We begin with a nanobody, a small single-domain antibody of 114 residues, sitting on a protein from an Actinomycetota bacterium. The target is a bifunctional deaminase-reductase C-terminal domain-containing protein, and the chain shown may be only one domain of it. Every structure and every binding outcome here is a computer prediction; none has been measured.

The target's sequence: MSSADRGPQSARVIANMVISPNGATILGESSMPLSSPADRRRFHEIRSLARAIAIGGSTFRSEPYTDLPVPVYVASRKLPQQPGVNIYDESPSTLVERALREVGSPVLVEGGVEFVKPLLEKEIINRFFLTRSAIQGDAGFVEIDRCLTNYICVTSEIVDEDRFEIWEPREQI
The starting binder's sequence: QVQLQESGGGLVQAGGSLRLSCAASGSISSNSVAGWYRQAPGKQREFVAISYREYTAYAGSVKGRFTISRDNAKNTVYLQMNSLEPEDTAVYYCNVFDIDAAYWGQGTQVTVSA

Structure prediction before any mutation:
């Protein structure tokens, strides 16, 4: 089995992030305009593997997460309960563990930055899909390489000026 | 099913200008990302410009010379290209996508002579 076939289904927690050359993860209140057409295809392929999606409240408010074929879990202190969405005032790690327990693996983490960072720090994310975009953003800045110090890049590929990377915890390799 | 058709390409001397148009056969959401990409012979396709709501972004090589704009009433995306250089020679592709779907045009040739 190739390294590409060691896919997210062997991992409990996967994550997906697009980052600009300037460290931004947002342009115009959304991550969507940072994606290339190639990255959008990759994004949908990654989503198709998930049993559940976990996100922060800011991402839920700025991105369309209704009508997805899997349960969505949202970490928020401010959002009211809504039909079809599982909203909890919980830490990112607690929310992900809840999703794993209630629905199963893999759980896909889609951001934002403040939701993802503690999960990387605690090595809860077993496979991190990172797209380094050619498009400059304007918000949601992160020093992603600092967040990945306990991770190793296991694949790297350039497609249409984007760099598609997969990172895994160093000790799992 | 939205179809995209680029037009406005052609032969122009260096320093000249062209305006590319990308007409959609159906309605384009204002929340979609519209963009221009280009591919020169023997090279990978590269990002040129995108438009998303009131936001735009450009490749460094074209910033200040190219301007993307949209006319949502006409379902059309434009690329104004000024101060053209021979290295701008490429096939230019329009792309539009949202959360659900992505569409490409067939491309329009731009050739900049010295």
């Amino acid at each position: 089995m190739s390294s590409a076939d060691r896919g997210p289904q062997s991992a409990r927690v996967i994550a997906n992030m697009v980052i600009s050359p300037n460290g931004a993860t947002i342009l115009g209140e959304s991550s969507m305009p940072l994606s290339s057409p190639a990255d959008r295809r990759r994004f949908h392929e990654i989503r198709s593997l998930a049993r559940a999606i976990a996100i922060g409240g800011s991402t839920f408010r700025s991105e369309p997460y209704t009508d997805l074929p899997v349960p969505v879990y949202v970490a928020s202190r401010k959002l009211p309960q809504q039909p079809g969405v599982n909203i909890y005032d919980e830490s990112p790690s607690t929310l992900v563990e809840r999703a794993l327990r209630e629905v199963g693996s893999p759980v896909l983490v889609e951001g934002g930055v403040e939701f993802v960072k503690p999960l990387l720090e605690k090595e809860i994310i077993n496979r991190f899909f990172l797209t380094r975009s050619a498009i400059q953003g304007d918000a949601g800045f992160v020093e992603i390489d600092r967040c990945l110090t306990n991770y190793i890049c296991v694949t790297s590929e350039i497609v249409d000026e984007d760099r598609f990377e997969i990172w895994e915890p160093r000790e799992q390799i | 099913q939205v179809q995209l058709q680029e037009s406005g390409g052609g032969l122009v001397q260096a320093g000249g200008s062209l305006r590319l148009s990308c007409a959609a056969s159906g309605s384009i959401s204002s929340n979609s990302v519209a963009g221009w990409y280009r591919q020169a012979p023997g090279k990978q396709r590269e990002f040129v410009a995108i438009s998303y709501r009131e936001y735009t972004a450009y490749a460094g090589s074209v910033k200040g010379r190219f301007t993307i704009s949209r006319d949502n009433a006409k379902n059309t995306v434009y690329l104004q290209m000024n101060s053209l250089e021979p290295e701008d020679t490429a096939v230019y592709y329009c792309n539009v996508f949202d959360i659900d779907a992505a569409y490409w045009g067939q491309g329009t040739q731009v050739t900049v002579s010295a």

Residues are numbered straight along each chain as shown, not by an antibody scheme. How does the starting design sit? It covers a helical patch of the target around M32, P33, P37 and R40, along with neighboring loops. Three binder loops reach the surface. From CDR1, V33 touches the target's M32 and P33. From CDR2, I50 rests against P33 and I135, Y52 covers S30, M32 and P33, and Y55 lies on L27 and G28. From CDR3, N95 meets P37, F97 sits among M32, S35 and R40, and the backbone of I99 hydrogen-bonds to R40 and H44. The framework takes part too: Y37 and W104 lie against the target's P37, F47 against I135, and R45 forms a salt bridge with D160. One awkward spot is the binder's E46, close to the target's E161, since both are negative. This is our first incumbent, and each step is compared with whichever design holds that place.

Relative to the incumbent, is the variant with F to E at position 97 predicted to be a tighter or a looser binder? Looser, and by a large margin. In the incumbent, this CDR3 phenylalanine lies against the target's M32, S35 and R40. With glutamate there, the model finds no placement it trusts, so there are no new contacts to read. A likely reason is that a charged side chain is a poor replacement for an aromatic ring beside the greasy M32, even with a positive arginine nearby. The incumbent stays.

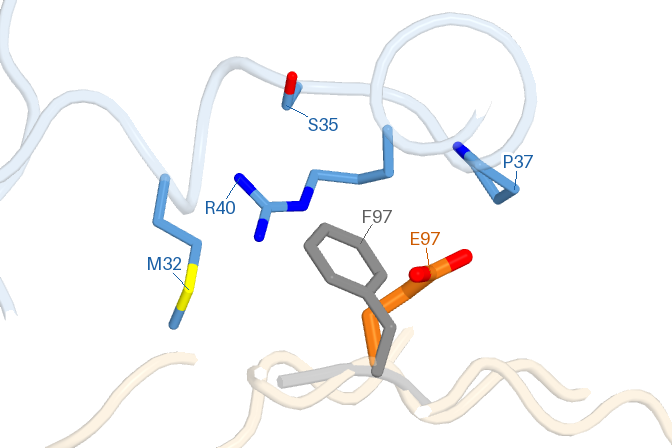
F to E at position 97, with the old side chain in gray, the new one in orange, and the target's M32, S35, P37 and R40 in blue. In every panel, a dashed line is a polar contact in that particular model; the discussion ignores those that don't recur across predictions.

Now take V to A at position 33, in CDR1. Does the binder attach to the target better than before? No, the prediction is that it attaches far less well. The valine touches the target's M32 and P33; the alanine variant has no reliable pose. Alanine is smaller and offers less greasy surface, which may be part of the reason, though so large a drop is more than these two contacts readily explain. The incumbent is unchanged.

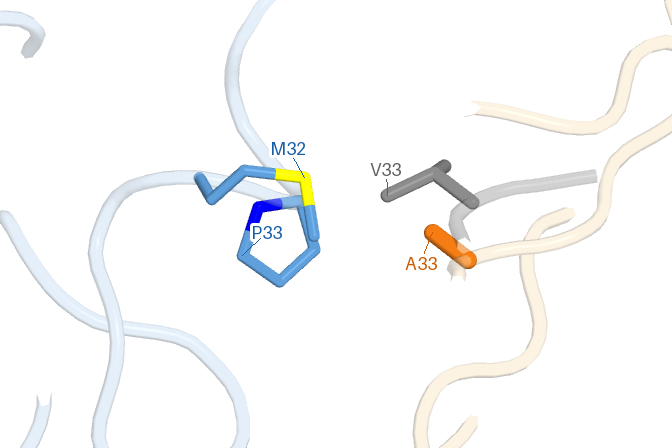
V to A at position 33, near the target's M32 and P33.

How does N to S at position 31 compare with the incumbent in affinity for the target? It matches closely, by prediction. This CDR1 residue only grazes the target's M32, and serine does the same. Swapping one small polar side chain for another at the edge of the contact probably changes little. F97 no longer shows its contact with M32, yet the predicted outcome hardly moves. With no gain, the mutation is not carried forward.

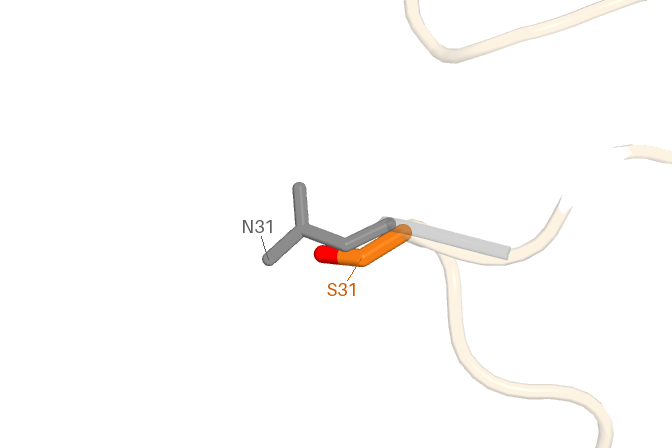
N to S at position 31, where no target residue is close enough to be drawn.

Is the version with Y to V at position 52 a better binder than the incumbent? No, it is predicted to be a much poorer one. Y52, in CDR2, spreads over the target's S30, M32 and P33. Valine is greasy but much smaller and has no ring, and the model cannot place the variant with confidence. The inference is that this patch needs the reach of a large aromatic side chain, not just any greasy one. The incumbent holds.

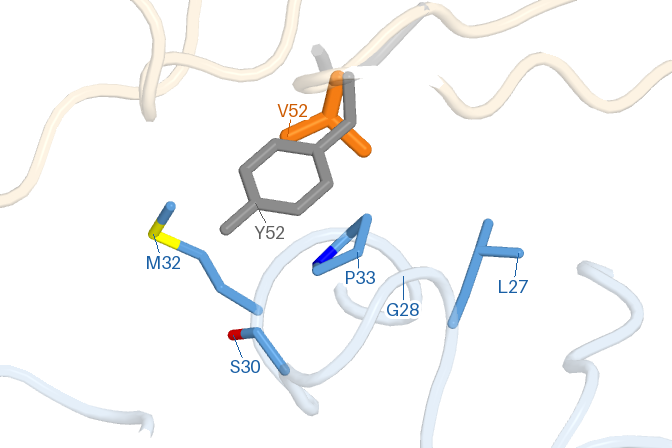
Y to V at position 52, with the variant laid onto the earlier design's pose, near the target's L27, G28, S30, M32 and P33.

Would A to E at position 57 make a tighter or a looser binder than the incumbent? Looser, the model expects, and again by a lot. The alanine, in CDR2, lightly brushes the target's L27 and I135. Once glutamate takes its place, no dependable pose remains. Glutamate is both larger and charged, and neither property seems to suit a close spot beside two greasy residues. We keep the incumbent.

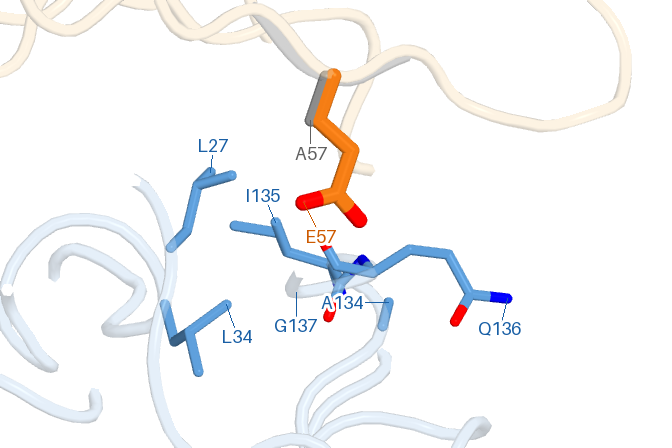
A to E at position 57, with the variant laid onto the earlier design's pose, near the target's L27, L34, A134, I135, Q136 and G137.

What of Y to A at position 55, also in CDR2: does the binder attach better than before? Yes, it is predicted to attach better. The tyrosine lay on the target's L27 and G28; the alanine keeps only L27. Meanwhile I50 gains a contact with L27, and N95 loses its contact with P37. Perhaps the smaller side chain leaves room for I50 to share L27, but the contacts alone do not settle why the result improves. This design becomes the new incumbent, and A55 is carried forward.

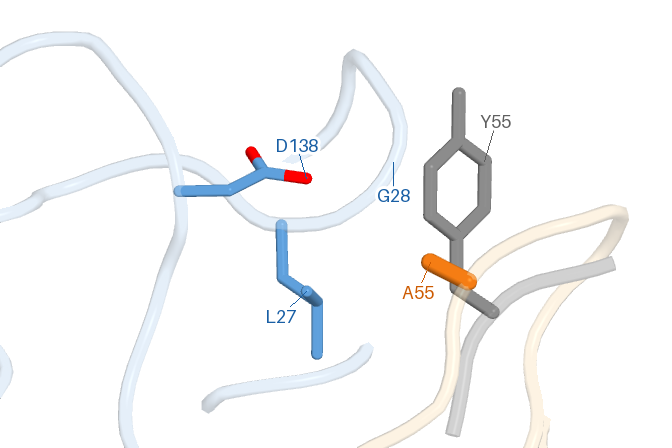
Y to A at position 55, near the target's L27, G28 and D138.

How does a triple variant, with R to L at position 53, D to S at 98 and I to F at 99, compare with the incumbent in affinity? It falls short, according to the prediction. R53 in CDR2 grazes the target's G28 and E29, and leucine grazes only E29. In CDR3, position 98 keeps its light touch on M32 and R40. I99 packs on F43 and hydrogen-bonds through its backbone to H44; F99 packs on M32, R47 and P64 instead, with its backbone bonded to R40. So contacts at 99 increase while predicted binding declines. One possible cost is the loss of two charged side chains near target residues of opposite charge, E29 and R40. Made together, the mutations cannot be judged singly, and none is kept.

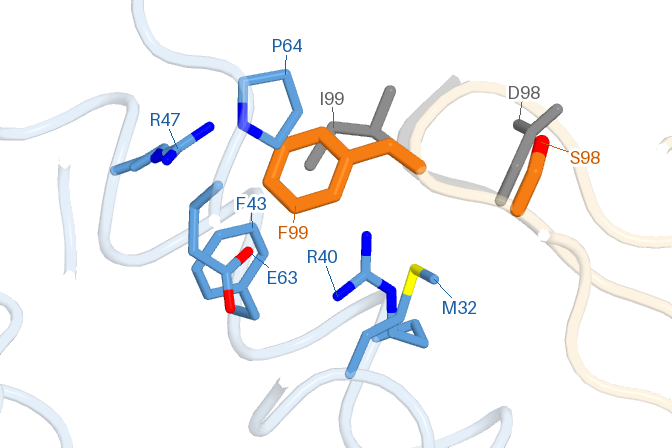
D to S at position 98 and I to F at position 99, near the target's M32, R40, F43, R47, E63 and P64.

Next come V to A at position 33, I to P at 99 and D to R at 100, made together. Is this a better binder than the incumbent? Yes, it is the better binder by prediction. A33 now only skims M32 and P33, and I50 loses its contacts with L27 and I135. On the other side, P99 packs on M32 and P64, and R100 forms a salt bridge with the target's D67, where D100 had no steady contact. Pairing opposite charges is a plausible source of the gain, but nothing here separates the three. V33A alone did badly on the starting design, so its effect may depend on its surroundings. All three mutations enter the new incumbent.

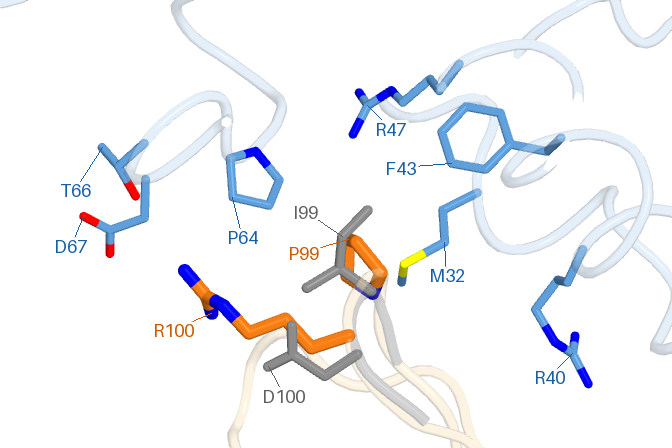
I to P at position 99 and D to R at position 100, near the target's M32, R40, F43, R47, P64, T66 and D67.

With I to F at position 50, R to Q at 53 and F to V at 97, is the binder tighter or looser than the incumbent? Much looser, as modelled. Before the change, I50 packs on the target's P33, R53 forms a salt bridge with E29, and F97 covers M32, P33 and R40. Afterward there is no pose solid enough to describe. Glutamine has no charge to offer E29, and valine lacks the ring of phenylalanine; either loss could contribute, as could the bulkier residue at 50. The incumbent remains.

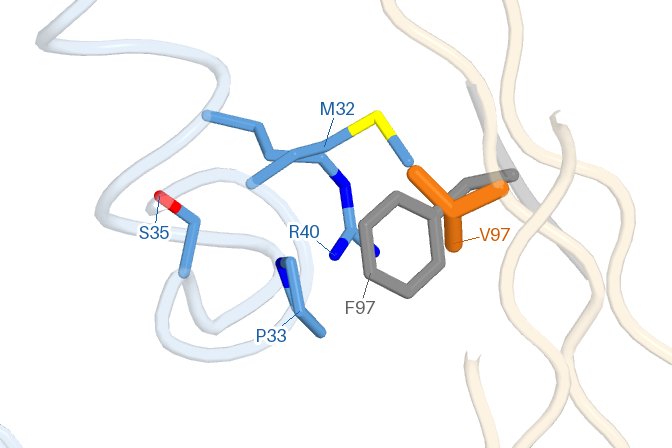
F to V at position 97, with the variant laid onto the earlier design's pose, near the target's M32, P33, S35 and R40.

Suppose we make A to G at position 55 and A to T at position 102. Does the binder attach better than before? No, it is predicted to attach far less well. A55 packs on the target's L27, while A102, in CDR3, lightly touches R40. Glycine has no side chain to set against L27, but that is a small loss for so large a fall, and the variant's uncertain pose offers no further explanation. Neither mutation is carried forward.

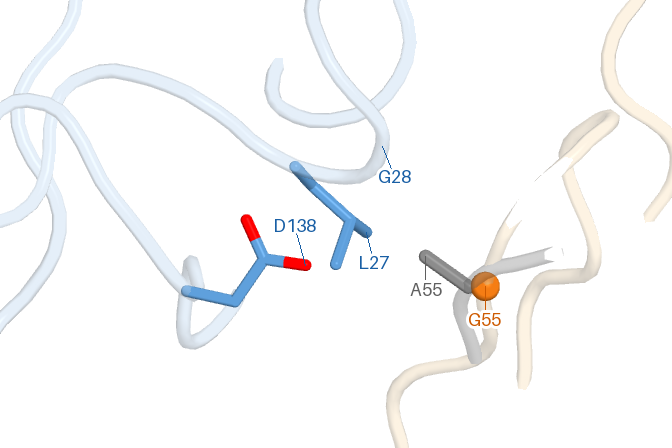
A to G at position 55, with the variant laid onto the earlier design's pose, near the target's L27, G28 and D138.

How does the pair A to L at position 55 and F to L at position 97 compare with the incumbent in affinity? It falls short, the model predicts. L55 holds L27 and adds G28. Framework residues gain as well: Y37 touches S36, and R45 forms a salt bridge with D160. But L97 leaves M32, P33 and R40 for S35 and P37. Losing the ring at 97 may outweigh the gains, although the pair was not separated. This is a useful warning that more contacts need not mean better predicted binding. The incumbent stays.

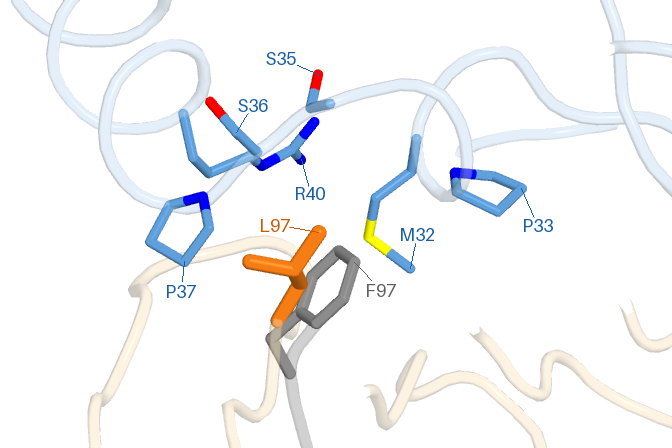
F to L at position 97, near the target's M32, P33, S35, S36, P37 and R40.

Is the version with A to L at position 57, F to V at 97 and R to N at 100 a better binder than the incumbent? No, it is computed to be a far poorer one. A57 sits lightly by L27, I135 and Q136, F97 covers M32, P33 and R40, and R100 pairs with D67. None of these contacts can be followed into the variant, whose pose is unreliable. Asparagine carries no charge to pair with D67, which is one likely loss among three changes. Nothing is kept.

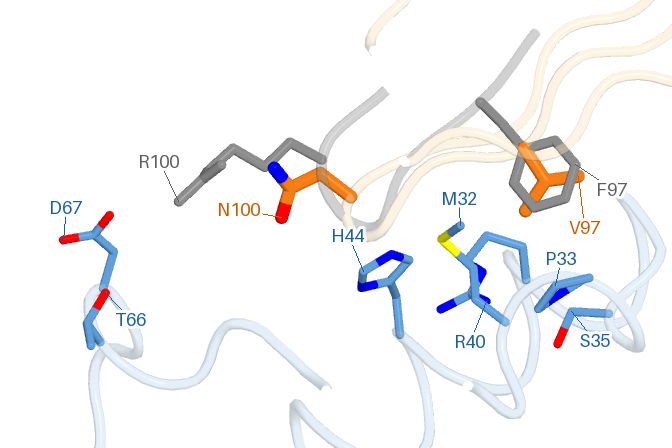
F to V at position 97 and R to N at position 100, near the target's M32, P33, S35, R40, H44, T66 and D67.

What if S becomes L at position 32, Y becomes I at 52 and R becomes L at 100: tighter or looser than the incumbent? Looser by a wide margin, in the prediction. S32, in CDR1, has no steady contact to lose. Y52, however, covers G28, S30, M32 and P33, and R100 holds its salt bridge with D67. The new pose is too uncertain to read. Isoleucine has no aromatic ring and leucine has no charge, so both established partnerships are probably weakened. The incumbent is retained.

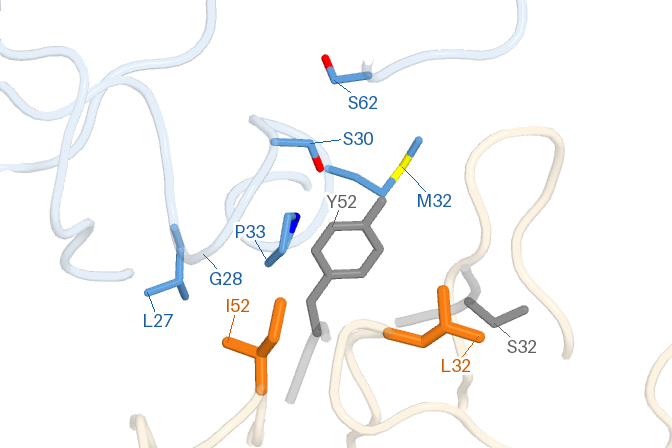
S to L at position 32 and Y to I at position 52, near the target's L27, G28, S30, M32, P33 and S62.

Now S to W at position 32, Y to S at 52 and A to H at 55. Does this binder attach better than before? No, far less well, the model suggests. Here a different pose appears. W32 brushes I135; S52 contacts only P33, with its side chain hydrogen-bonding to that residue's backbone; H55 leaves L27 for M32 and R40, and its side chain bonds to the backbone of S35. Serine is too small to replace the tyrosine's broad contact, which may help explain the fall, but the moved pose blurs any finer comparison. The incumbent is unaffected.

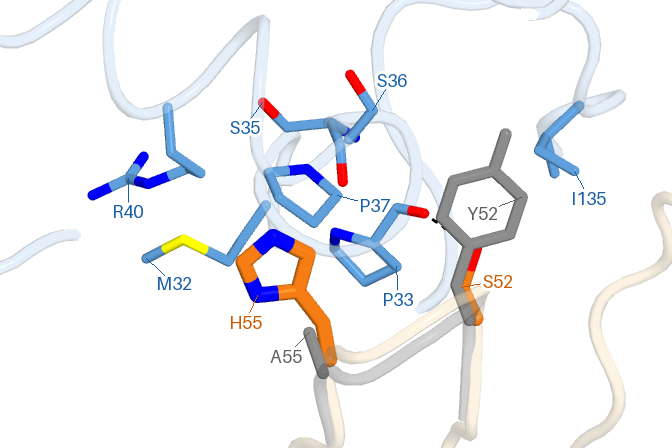
Y to S at position 52 and A to H at position 55, with the old binder laid onto the new pose, near the target's M32, P33, S35, S36, P37, R40 and I135.

How does Y to G at position 52, joined by T to R at position 56, compare with the incumbent in affinity? It falls far short, as predicted. Y52 again gives up its place over G28, S30, M32 and P33, and T56 its light touch on L27. No trustworthy arrangement replaces them. Glycine removes the whole aromatic side chain, a probable cost, though the arginine at 56 may add its own. Both mutations are dropped.

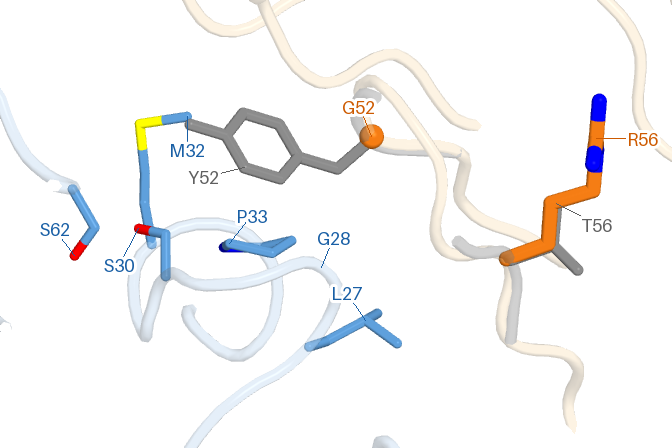
Y to G at position 52 and T to R at position 56, with the variant laid onto the earlier design's pose, near the target's L27, G28, S30, M32, P33 and S62.

Put R in place of Y at position 52, R in place of A at 55, and G in place of D at 98. Is this a better binder than the incumbent? No, it is predicted to be much poorer. The incumbent has Y52 over G28, S30, M32 and P33, A55 on L27, and D98 skimming M32; the variant has no settled pose. Two positive charges brought to a largely greasy area are a reasonable suspect, but the three changes cannot be told apart. The incumbent stands.

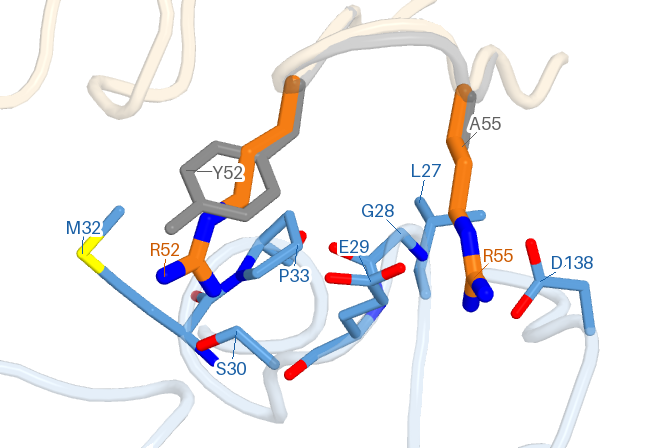
Y to R at position 52 and A to R at position 55, with the variant laid onto the earlier design's pose, near the target's L27, G28, E29, S30, M32, P33 and D138.

With R to K at position 53 and A to D at position 102, is the binder tighter or looser than the incumbent? Tighter, by prediction. K53 stays positive but only grazes G28 and E29, so the salt bridge with E29 is gone. In CDR3, D102 forms a new one with the target's R40, which A102 merely touched. The new charge pairing may more than repay the lost one, although the two mutations were not tested apart. Both are carried into the new incumbent.

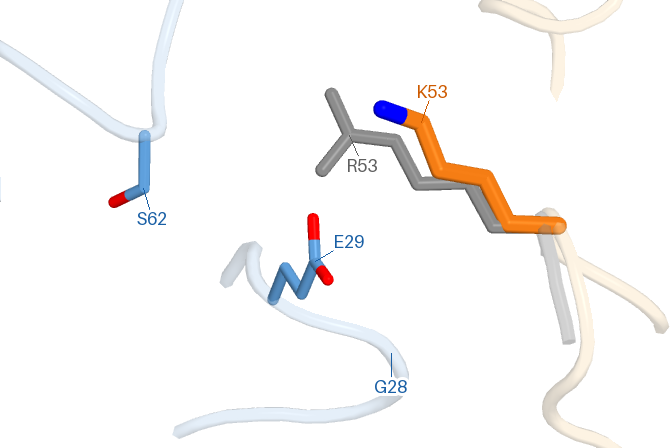
R to K at position 53, near the target's G28, E29 and S62.

Finally, take I to F at position 50 with K to H at position 53. Does the binder attach better than before? No, it is expected to attach far less well. F50 actually touches more of the target, reaching S30, M32 and P33 where I50 had only P33, while H53 has no steady contact. But the pose shifts. N31 gains a hydrogen bond to T66, Y37 gains one to the backbone of S35, and Q44 packs on E161; Y37 loses P37, and F47 loses I135. The strain between E46 and E161 also eases. Perhaps the larger ring at 50 pushes the binder from its earlier seat, at the expense of those framework contacts. The incumbent is not replaced.

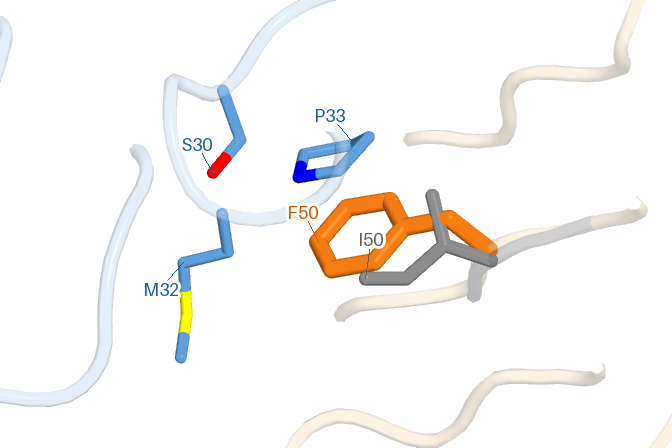
I to F at position 50, with the old binder laid onto the new pose, near the target's S30, M32 and P33.

So which design is the overall best? It is the one with D102 and K53, which also carries A55, A33, P99 and R100. It is predicted to bind far better than the starting design, and its modelled interface is confident.

The final binder's sequence: QVQLQESGGGLVQAGGSLRLSCAASGSISSNSAAGWYRQAPGKQREFVAISYKEATAYAGSVKGRFTISRDNAKNTVYLQMNSLEPEDTAVYYCNVFDPRADYWGQGTQVTVSA

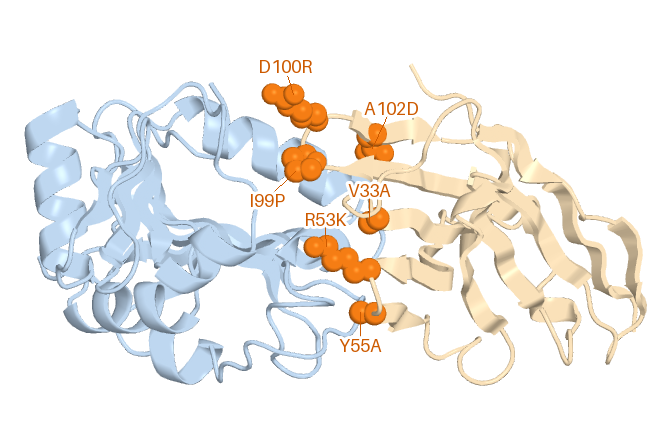
The whole final complex, with the target in pale blue, the binder in pale orange, and the side chains that differ from the start as orange spheres.

What, then, does this target want from a binder? The predictions favor a large aromatic side chain over the helix around M32 and P33. Tyrosine at position 52 does this, and every replacement tried there fares far worse, V on its own and I, S, G and R in company. Phenylalanine at 97 matters similarly: E alone fails badly, and V and L appear only in losing combinations. Position 50 favors isoleucine over phenylalanine, though F was never tried alone.

Near L27, small is the safer choice. Alanine at 55 improves on tyrosine, while G, L, H and R all sit in losing combinations. Alanine at 57 should not become glutamate, and leucine there also came with a poor result.

Charge helps when it meets its opposite. Aspartate at 102 pairs with the target's R40, and arginine at 100 paired with D67 when it was introduced, although that bridge is not among the final design's listed contacts. Both arrived in winning combinations, so their individual shares remain unknown. A positive residue at 53, near E29, also looks sensible, since L, Q and H there all accompany losses. Proline at 99 and alanine at 33 are acceptable in the final setting, but V33A alone hurt the starting design.

Beneath the loops, Y37 and W104 meet P37, and F47 meets I135 while its backbone bonds to E161. These framework positions were never mutated, so keeping them is prudent rather than proven. E46 still faces E161, like charge to like, and remains an open question. What the predictions favor avoiding is clear enough: charge or lost aromatic surface over M32 and P33, bulk beside L27, and the assumption that more contacts must mean a better binder.